The target is a BTB domain-containing protein from Deefgea, possibly a single domain of it: MAEIKLKRTTWRGAILLEGTEPLMVKVSQASENQLELTSPNALPLDVVMRFYLDVLDASRKNHEYIPMKVKVAESVLVASAHVFRSKLKITQIDEKPLAMLKTALDALN

The starting binder is a 119-residue nanobody: EVQLVESGGGLVQPGGSLRLSCAASGRLFNIFGFGWFRQAPGQEREFVALIIVKSGLTDYSDSAKGRFTISRDNAKNTVYLQMNSLKPEDTGVYFCAAFYYGPTSKTYWGQGTQVTVSS

Structure prediction before any mutation:
């Protein structure tokens, strides 16, 4: 049984809410099934959203986007930093995107 | 700012096809992606398709996957939505959207083009 551990990242991503403006976010931590991100506003709880994780490819020159669906489990204000910190569960990710995510996580030290 | 002009909508029978166009002009740099959304009367606007500018990644709603194709012609600054195997439930106003990078995300919308699928 492999343990899943959140890794610190400097990644960015985009949250697409149905019928609303996309939100560009910073990803502070990630694993195969969870994301921790910061945003200027609170995110709605229990809403399935499309997420596009921005990572560099193996050449480290080209951006690749990893599509997935996510749901916010919690979102809290970090008053000292004037941002919201949110924990997201990855609720749907296809096989190829998942392999891309695992590769990107393995490249983090 | 970016201006988006949709065209190509119309009346079509079930099983038919349409190709929508979205001509983009004005401020074209720093765009994350383009999308297509649709809205039926009395319904919320819903996601149909997305294309990310830097990578060319495309993504679709469950209802569009396998039937619709989003593409982009960089030389013409035009985004397309090829819609095949159209169904009555695809009826609605189709909007093009442009999504920008930045400290605060901002989305710009076109005027919309009507698609009607009926026998």

The site lies mainly on the target's strands. Target Tyr52, Tyr65 and Pro67 face the binder's CDR2, while target Ala14, Pro22 and Met24 meet CDR1 and CDR3. Target Arg50 forms a salt bridge with binder Asp59.

All structures and outcomes here come from computation, and no affinity has been measured. Numbering runs sequentially along each chain, with no antibody scheme. Edits are always to the binder, and each candidate is compared with the parent, the best design up to that point.

## Candidate 1

Leu50Glu/Ile52Trp changes two CDR2 residues that lie against target Tyr52, with Ile52 also reaching target Tyr65. Predicted affinity is far lower, and the parent stays. The complex cannot be modelled reliably, so the new contacts are unknown. Charge and bulk may both be awkward beside these rings.

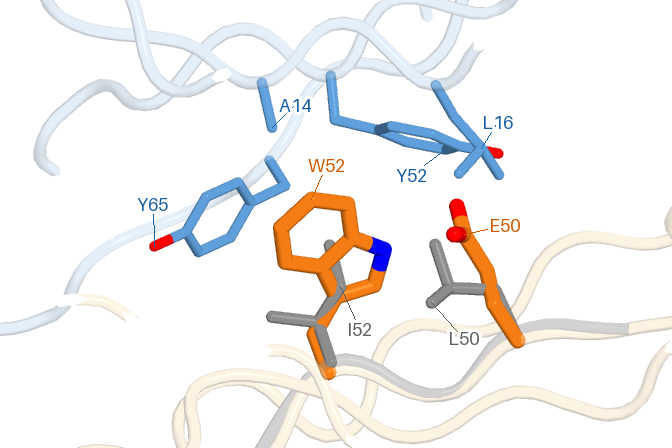
Leu50Glu/Ile52Trp is laid onto the parent's pose near target Tyr52 and Tyr65, with old side chains gray, new ones orange and target residues blue. These views use one predicted model apiece and draw its polar contacts as dashes; the text follows the consensus of the predictions, so the two can differ.

## Candidate 2

In Lys54Ser/Leu57Ile/Ser105Ala, Lys54 grazes target His63, Leu57 rests on target Tyr52 and Pro67, and Ser105 hydrogen-bonds to the target's Pro22 backbone. The set is predicted to boost binding and becomes the parent. Ser54 hydrogen-bonds to target Glu64, Ile57 meets target Pro67 and Lys96, and Ala105 touches target Met24. Better nonpolar fit may outweigh the hydrogen bonds lost at binder positions 105 and 101.

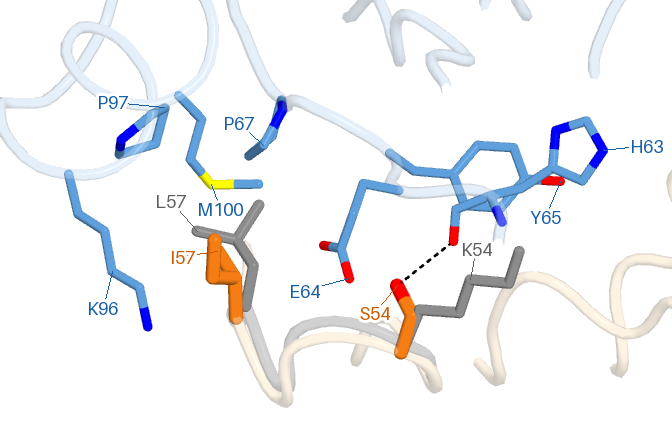
Leu57Ile and Lys54Ser appear near target Glu64, Pro67 and Lys96, with the old binder laid onto the new pose.

## Candidate 3

Ile52Pro/Ser55Arg replaces an isoleucine spanning target Tyr52, Tyr65 and Pro67 and a serine skimming target Glu64 and Lys96. Predicted affinity drops steeply, so neither edit is kept. Arg55 forms salt bridges with target Asp57 and Glu64, but Pro52 retains only target Tyr65. Exposed ion pairs probably cannot repay the lost packing, and proline may strain CDR2.

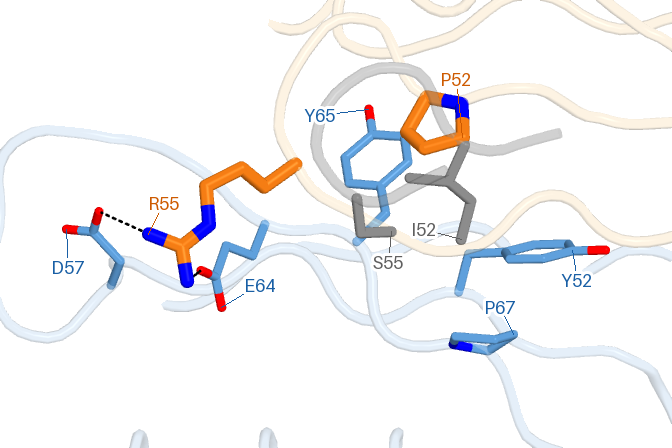
Ile52Pro/Ser55Arg is shown with target Tyr52, Asp57, Glu64, Tyr65 and Pro67.

## Candidate 4

Ile52Thr/Phe99Ile/Tyr101Asn revisits Ile52 along with two CDR3 residues. Phe99 touches target Pro22, and Tyr101 covers target Arg12, Gly13, Ala14, Met24, Asp54 and Tyr65. The trio is predicted to diminish binding and is dropped. Ile99 still meets target Pro22, but Thr52 and Asn101 each lie against only target Tyr65. Asn101 gains hydrogen bonds to target Asp54 and Tyr65, apparently too little to offset the uncovered surface.

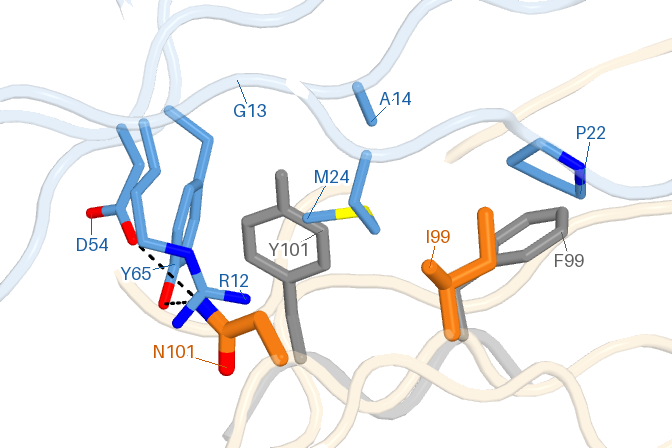
Tyr101Asn and Phe99Ile are drawn with target Ala14, Pro22, Met24, Asp54 and Tyr65.

## Candidate 5

Tyr101Met/Pro103Gly exchanges that broadly contacting tyrosine, which also hydrogen-bonds to the target's Gly13 backbone, and a proline brushing target Arg12 and Met24. Predicted affinity is higher, making this the new parent. Met101 keeps target Gly13, Ala14, Met24 and Tyr65, while Gly103 hardly makes contact. No new interaction explains the gain, though a flexible side chain and a freer loop may settle more easily.

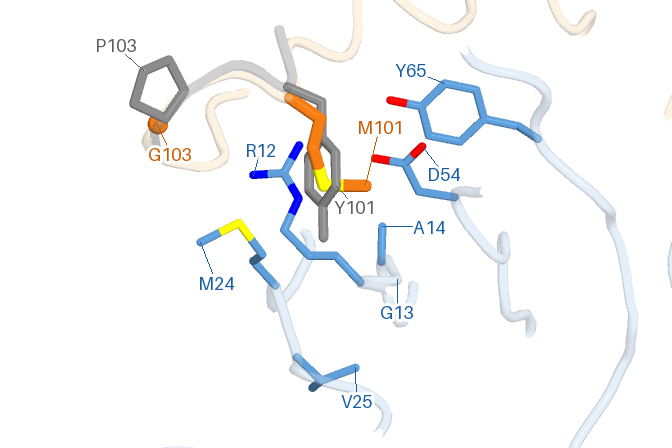
Tyr101Met/Pro103Gly is shown beside target Arg12, Gly13, Ala14, Met24 and Tyr65.

## Candidate 6

Phe32Gln/Leu50Asp alters the CDR1 ring that sits against target Ala14, Tyr52 and Tyr65, plus the leucine on target Tyr52. The pair is predicted to diminish binding sharply, and the parent stands. Gln32 holds only target Tyr65. Asp50 hydrogen-bonds to target Tyr52, while binder Asp59 loses its own bond to that residue. Polar groups seem a poor substitute for the ring's coverage.

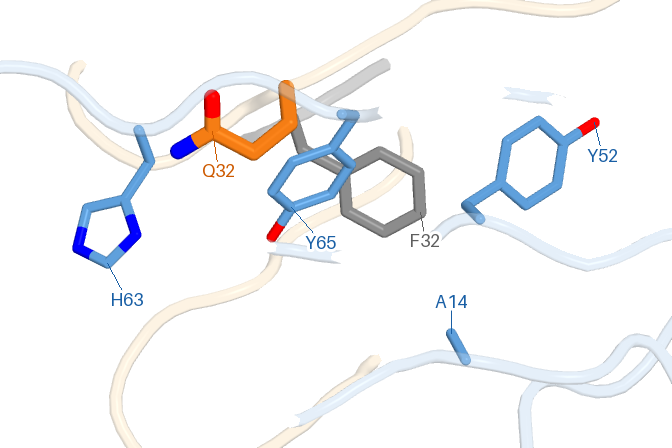
Phe32Gln is shown with target Ala14, Tyr52, His63 and Tyr65.

## Candidate 7

Leu50Ser/Ile52Leu edits the two aliphatic CDR2 residues on target Tyr52. Predicted affinity is about unchanged, and the parent is retained. Leu52 preserves contact with target Tyr52, Tyr65 and Pro67, whereas Ser50 nearly lets go and binder Asp59 loses its hydrogen bond to target Tyr52. This suggests that the leucine at binder position 50 is dispensable when position 52 still covers the patch.

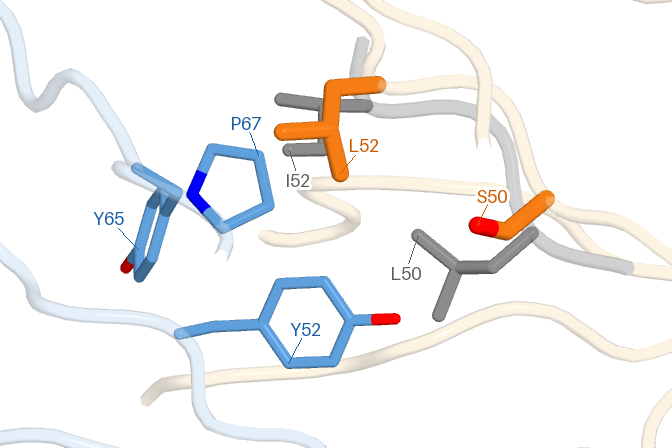
Leu50Ser/Ile52Leu appears against target Tyr52, Tyr65 and Pro67.

## Candidate 8

With Ser54Arg/Ile57Gln, the outgoing serine hydrogen-bonds to target Glu64 and the isoleucine lies on target Pro67 and Lys96. Predicted affinity is much lower, and both edits are discarded. Arg54 only grazes target His63, Gln57 makes glancing contacts, and binder Ile52 slips off target Pro67. Loss of nonpolar cover around that proline is a plausible cause.

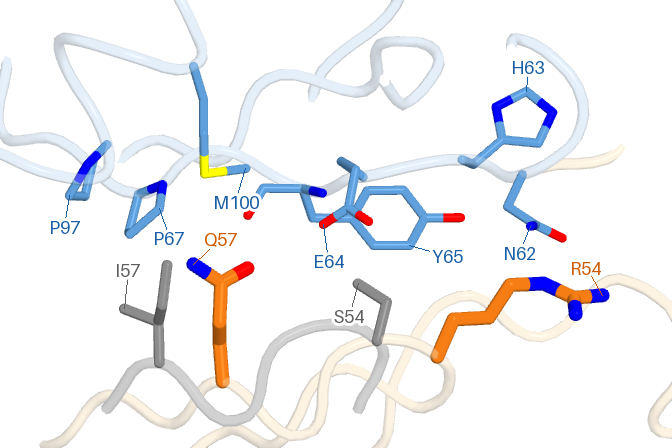
Ser54Arg/Ile57Gln is drawn with target His63, Glu64, Tyr65 and Pro67.

## Candidate 9

Phe99Trp/Met101Leu changes CDR3 where Phe99 meets target Leu16 and Pro22 and Met101 meets target Gly13, Ala14, Met24 and Tyr65. A large fall in predicted affinity leaves the parent in place. No dependable pose emerges to explain it. Both replacements are hydrophobic, so the larger ring or the branched chain may simply have the wrong shape.

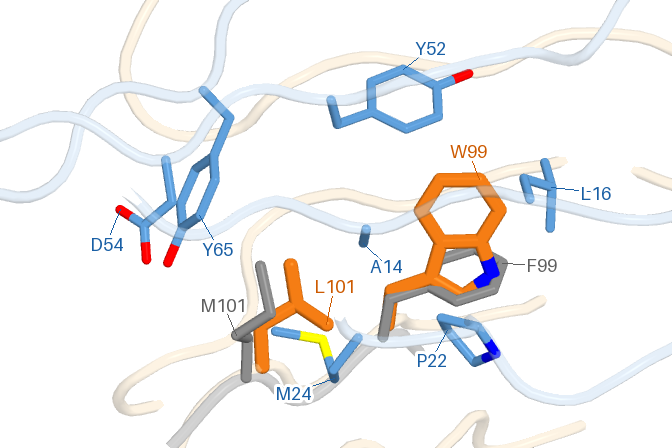
Phe99Trp/Met101Leu is shown near target Ala14, Leu16, Pro22, Met24 and Tyr65.

## Candidate 10

Thr104Asp/Thr107Ala replaces one CDR3 threonine that skims target Met24 and another with a backbone hydrogen bond to target Glu21. These edits are predicted to boost binding and are carried forward. Ala107 now rests on target Pro22, Asp104 remains peripheral, and binder Ile57 gains target Pro97 as Ile52 leaves target Pro67. A small methyl group may let CDR3 sit closer, though neither edit is tested alone.

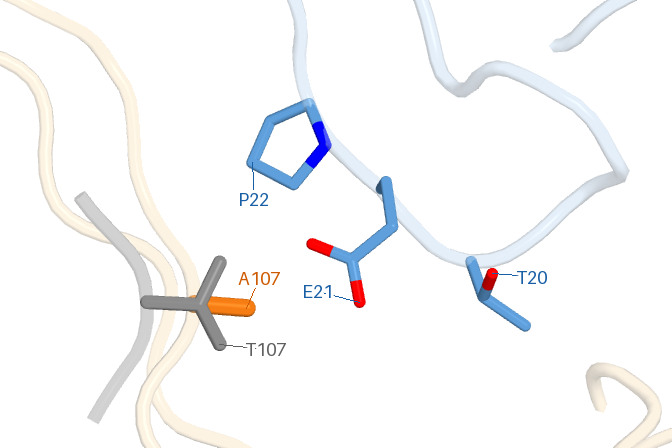
Thr107Ala is shown beside target Thr20, Glu21 and Pro22.

## Candidate 11

In Asp59Thr/Gly102Ala/Gly103Glu, Asp59 pairs with target Arg50 and hydrogen-bonds to target Tyr52. Gly102 makes a backbone hydrogen bond to target Arg12, and Gly103 brushes target Met24. Predicted affinity falls heavily, and the parent is kept. The binder shifts, with Thr59 and Ala102 losing those bonds and Glu103 pairing with target Lys26. The old polar contacts probably help hold the binder in register.

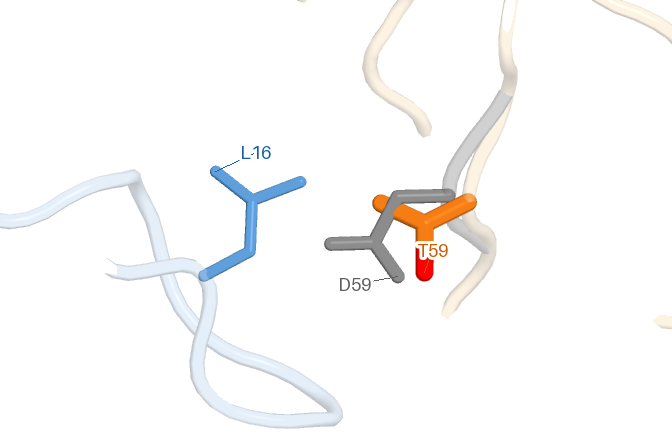
Asp59Thr appears near target Leu16, with the old binder laid onto the new pose.

## Candidate 12

Phe32Leu/Asp59Gly/Ala105Leu changes the ring on target Ala14, Tyr52 and Tyr65, the partner of target Arg50, and an alanine on target Pro22 and Met24. The combination is predicted to diminish binding greatly and is set aside. In a different pose, Leu32 loses target Ala14, Gly59 has no lasting contact, and Leu105 meets target Arg12 and Met24. The missing salt bridge or crowding at position 105 could be responsible.

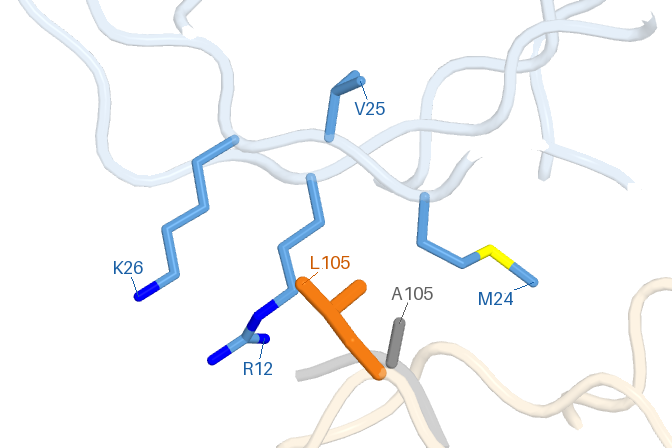
Ala105Leu is drawn with target Arg12, Met24 and Lys26, the old binder laid onto the new pose.

## Candidate 13

Asp59Asn/Gly102Asn edits the residues bonded to target Arg50 and Tyr52, and to target Arg12, respectively. Predicted affinity is far lower, so the parent continues. The binder docks differently, with Asn59 hydrogen-bonding to the target backbone at Leu17, Gly19 and Thr20, and Asn102 to target His63. Asparagine keeps aspartate's shape without its charge, hinting that the charge matters, although losing the glycine may also contribute.

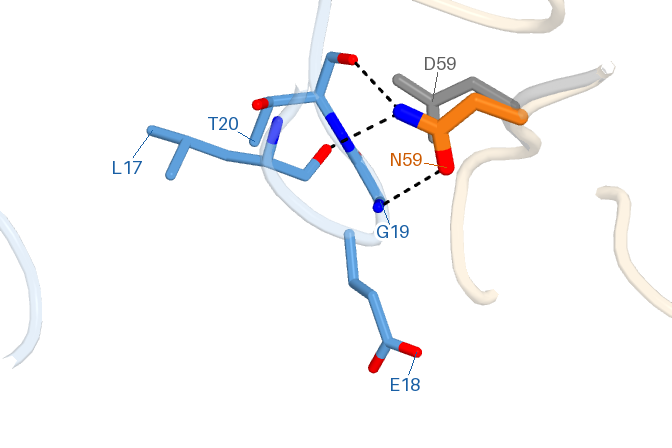
Asp59Asn is shown near target Leu17, Glu18, Gly19 and Thr20, with the old binder laid onto the new pose.

## Candidate 14

Asn30Gly/Ile57Ser/Met101Gly trims three side chains. Asn30 has no consistent target contact, Ile57 covers target Pro67, Lys96 and Pro97, and Met101 spans target Arg12 to Ala14, Met24 and Tyr65. Predicted affinity is markedly lower, and the edits are dropped. Gly30 still touches nothing consistently, while Ser57 and Gly101 only graze the surface. Stripping two nonpolar patches is the likely cost.

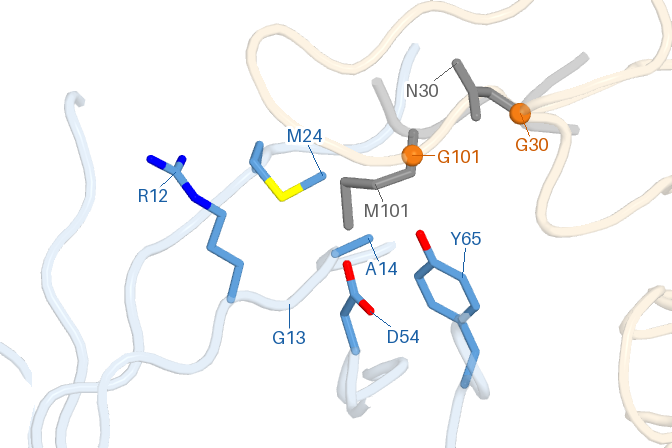
Met101Gly and Asn30Gly are shown with target Arg12, Ala14, Met24 and Tyr65.

## Candidate 15

Phe32Trp/Leu50Tyr/Ile57Glu enlarges two residues touching target Tyr52 and puts a charge in place of the isoleucine on target Pro67. This is predicted to diminish binding severely, leaving the parent unchanged. The pose rearranges: Trp32 and Tyr50 reach target Leu16 and Pro22, and Glu57 pairs with target Arg50. Despite these contacts, the added bulk and charge appear incompatible with the parent's fit.

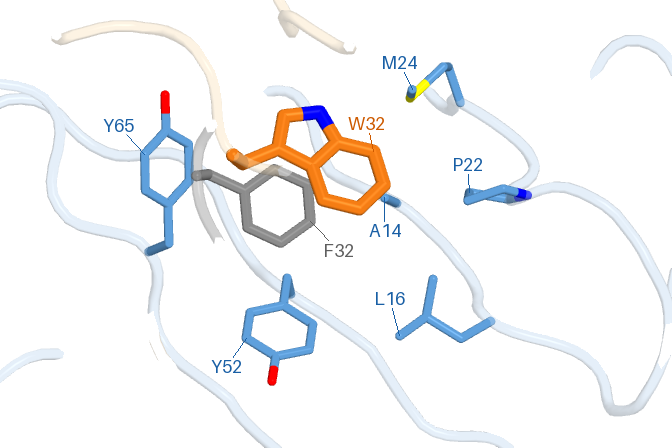
Phe32Trp appears among target Ala14, Leu16, Pro22, Met24, Tyr52 and Tyr65.

## Candidate 16

Phe32Gly/Asp59Asn removes the ring on target Ala14, Tyr52 and Tyr65 and the charge facing target Arg50. Predicted affinity drops a long way, and the parent holds. The modelled placement is too uncertain to assign contacts, plausibly because two anchors go at once.

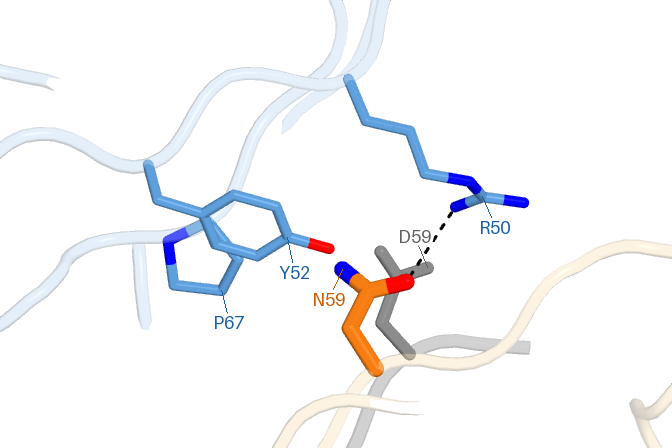
Asp59Asn is shown with target Arg50, Tyr52 and Pro67.

## Candidate 17

Phe32Tyr/Ser54Gly adds a hydroxyl to that same ring and removes a serine that now just brushes target His63, Glu64 and Tyr65. Predicted affinity is essentially level, so the parent stays. Tyr32 keeps both target tyrosines but loses target Ala14, and Gly54 has no stable contact. A similarly sized ring seems adequate, and the serine side chain appears to contribute little.

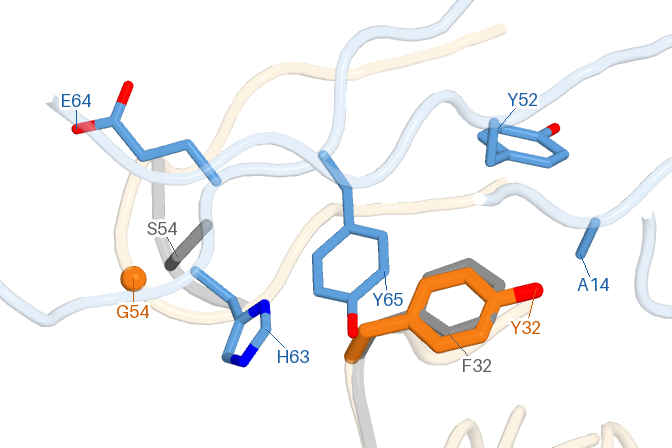
Phe32Tyr/Ser54Gly is drawn with target Ala14, Tyr52, His63, Glu64 and Tyr65.

## The resulting design

The best design is candidate 10, which carries Lys54Ser/Leu57Ile/Tyr101Met/Pro103Gly/Thr104Asp/Ser105Ala/Thr107Ala. Its predicted affinity is far higher than the starting binder's, and its interface is modelled with confidence.

Its sequence is: EVQLVESGGGLVQPGGSLRLSCAASGRLFNIFGFGWFRQAPGQEREFVALIIVSSGITDYSDSAKGRFTISRDNAKNTVYLQMNSLKPEDTGVYFCAAFYMGGDAKAYWGQGTQVTVSS

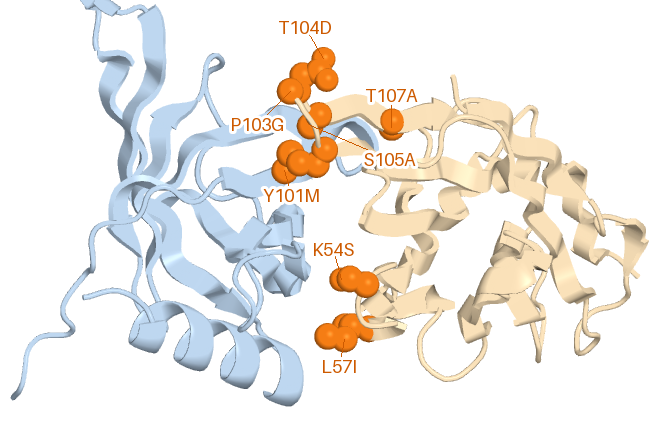
The whole final complex shows the target in pale blue, the binder in pale orange and side chains that differ from the start as orange spheres.

## What the target wants

Because edits always come in groups, preferences at single positions are inferences. The predictions favor nonpolar cover over target Tyr52, Tyr65 and Pro67, supplied by Phe or Tyr at binder position 32, Ile or Leu at 52, and Ile at 57. They also favor binder Asp59 opposite target Arg50, since every candidate that replaces it has much lower predicted affinity.

In CDR3, the favored arrangement is Phe99 on target Leu16 and Pro22, Met101 across target Ala14, Met24 and Tyr65, glycines at 102 and 103, and alanines at 105 and 107 near target Pro22. Binder position 50 tolerates Leu or Ser, and position 54 Ser or Gly.

The predictions disfavor tryptophan at binder positions 32, 52 and 99, acidic residues at 50, and polar or very small replacements at 32, 52, 57 and 101. New salt bridges never rescue a candidate here that gives up the central packing or the link to target Arg50.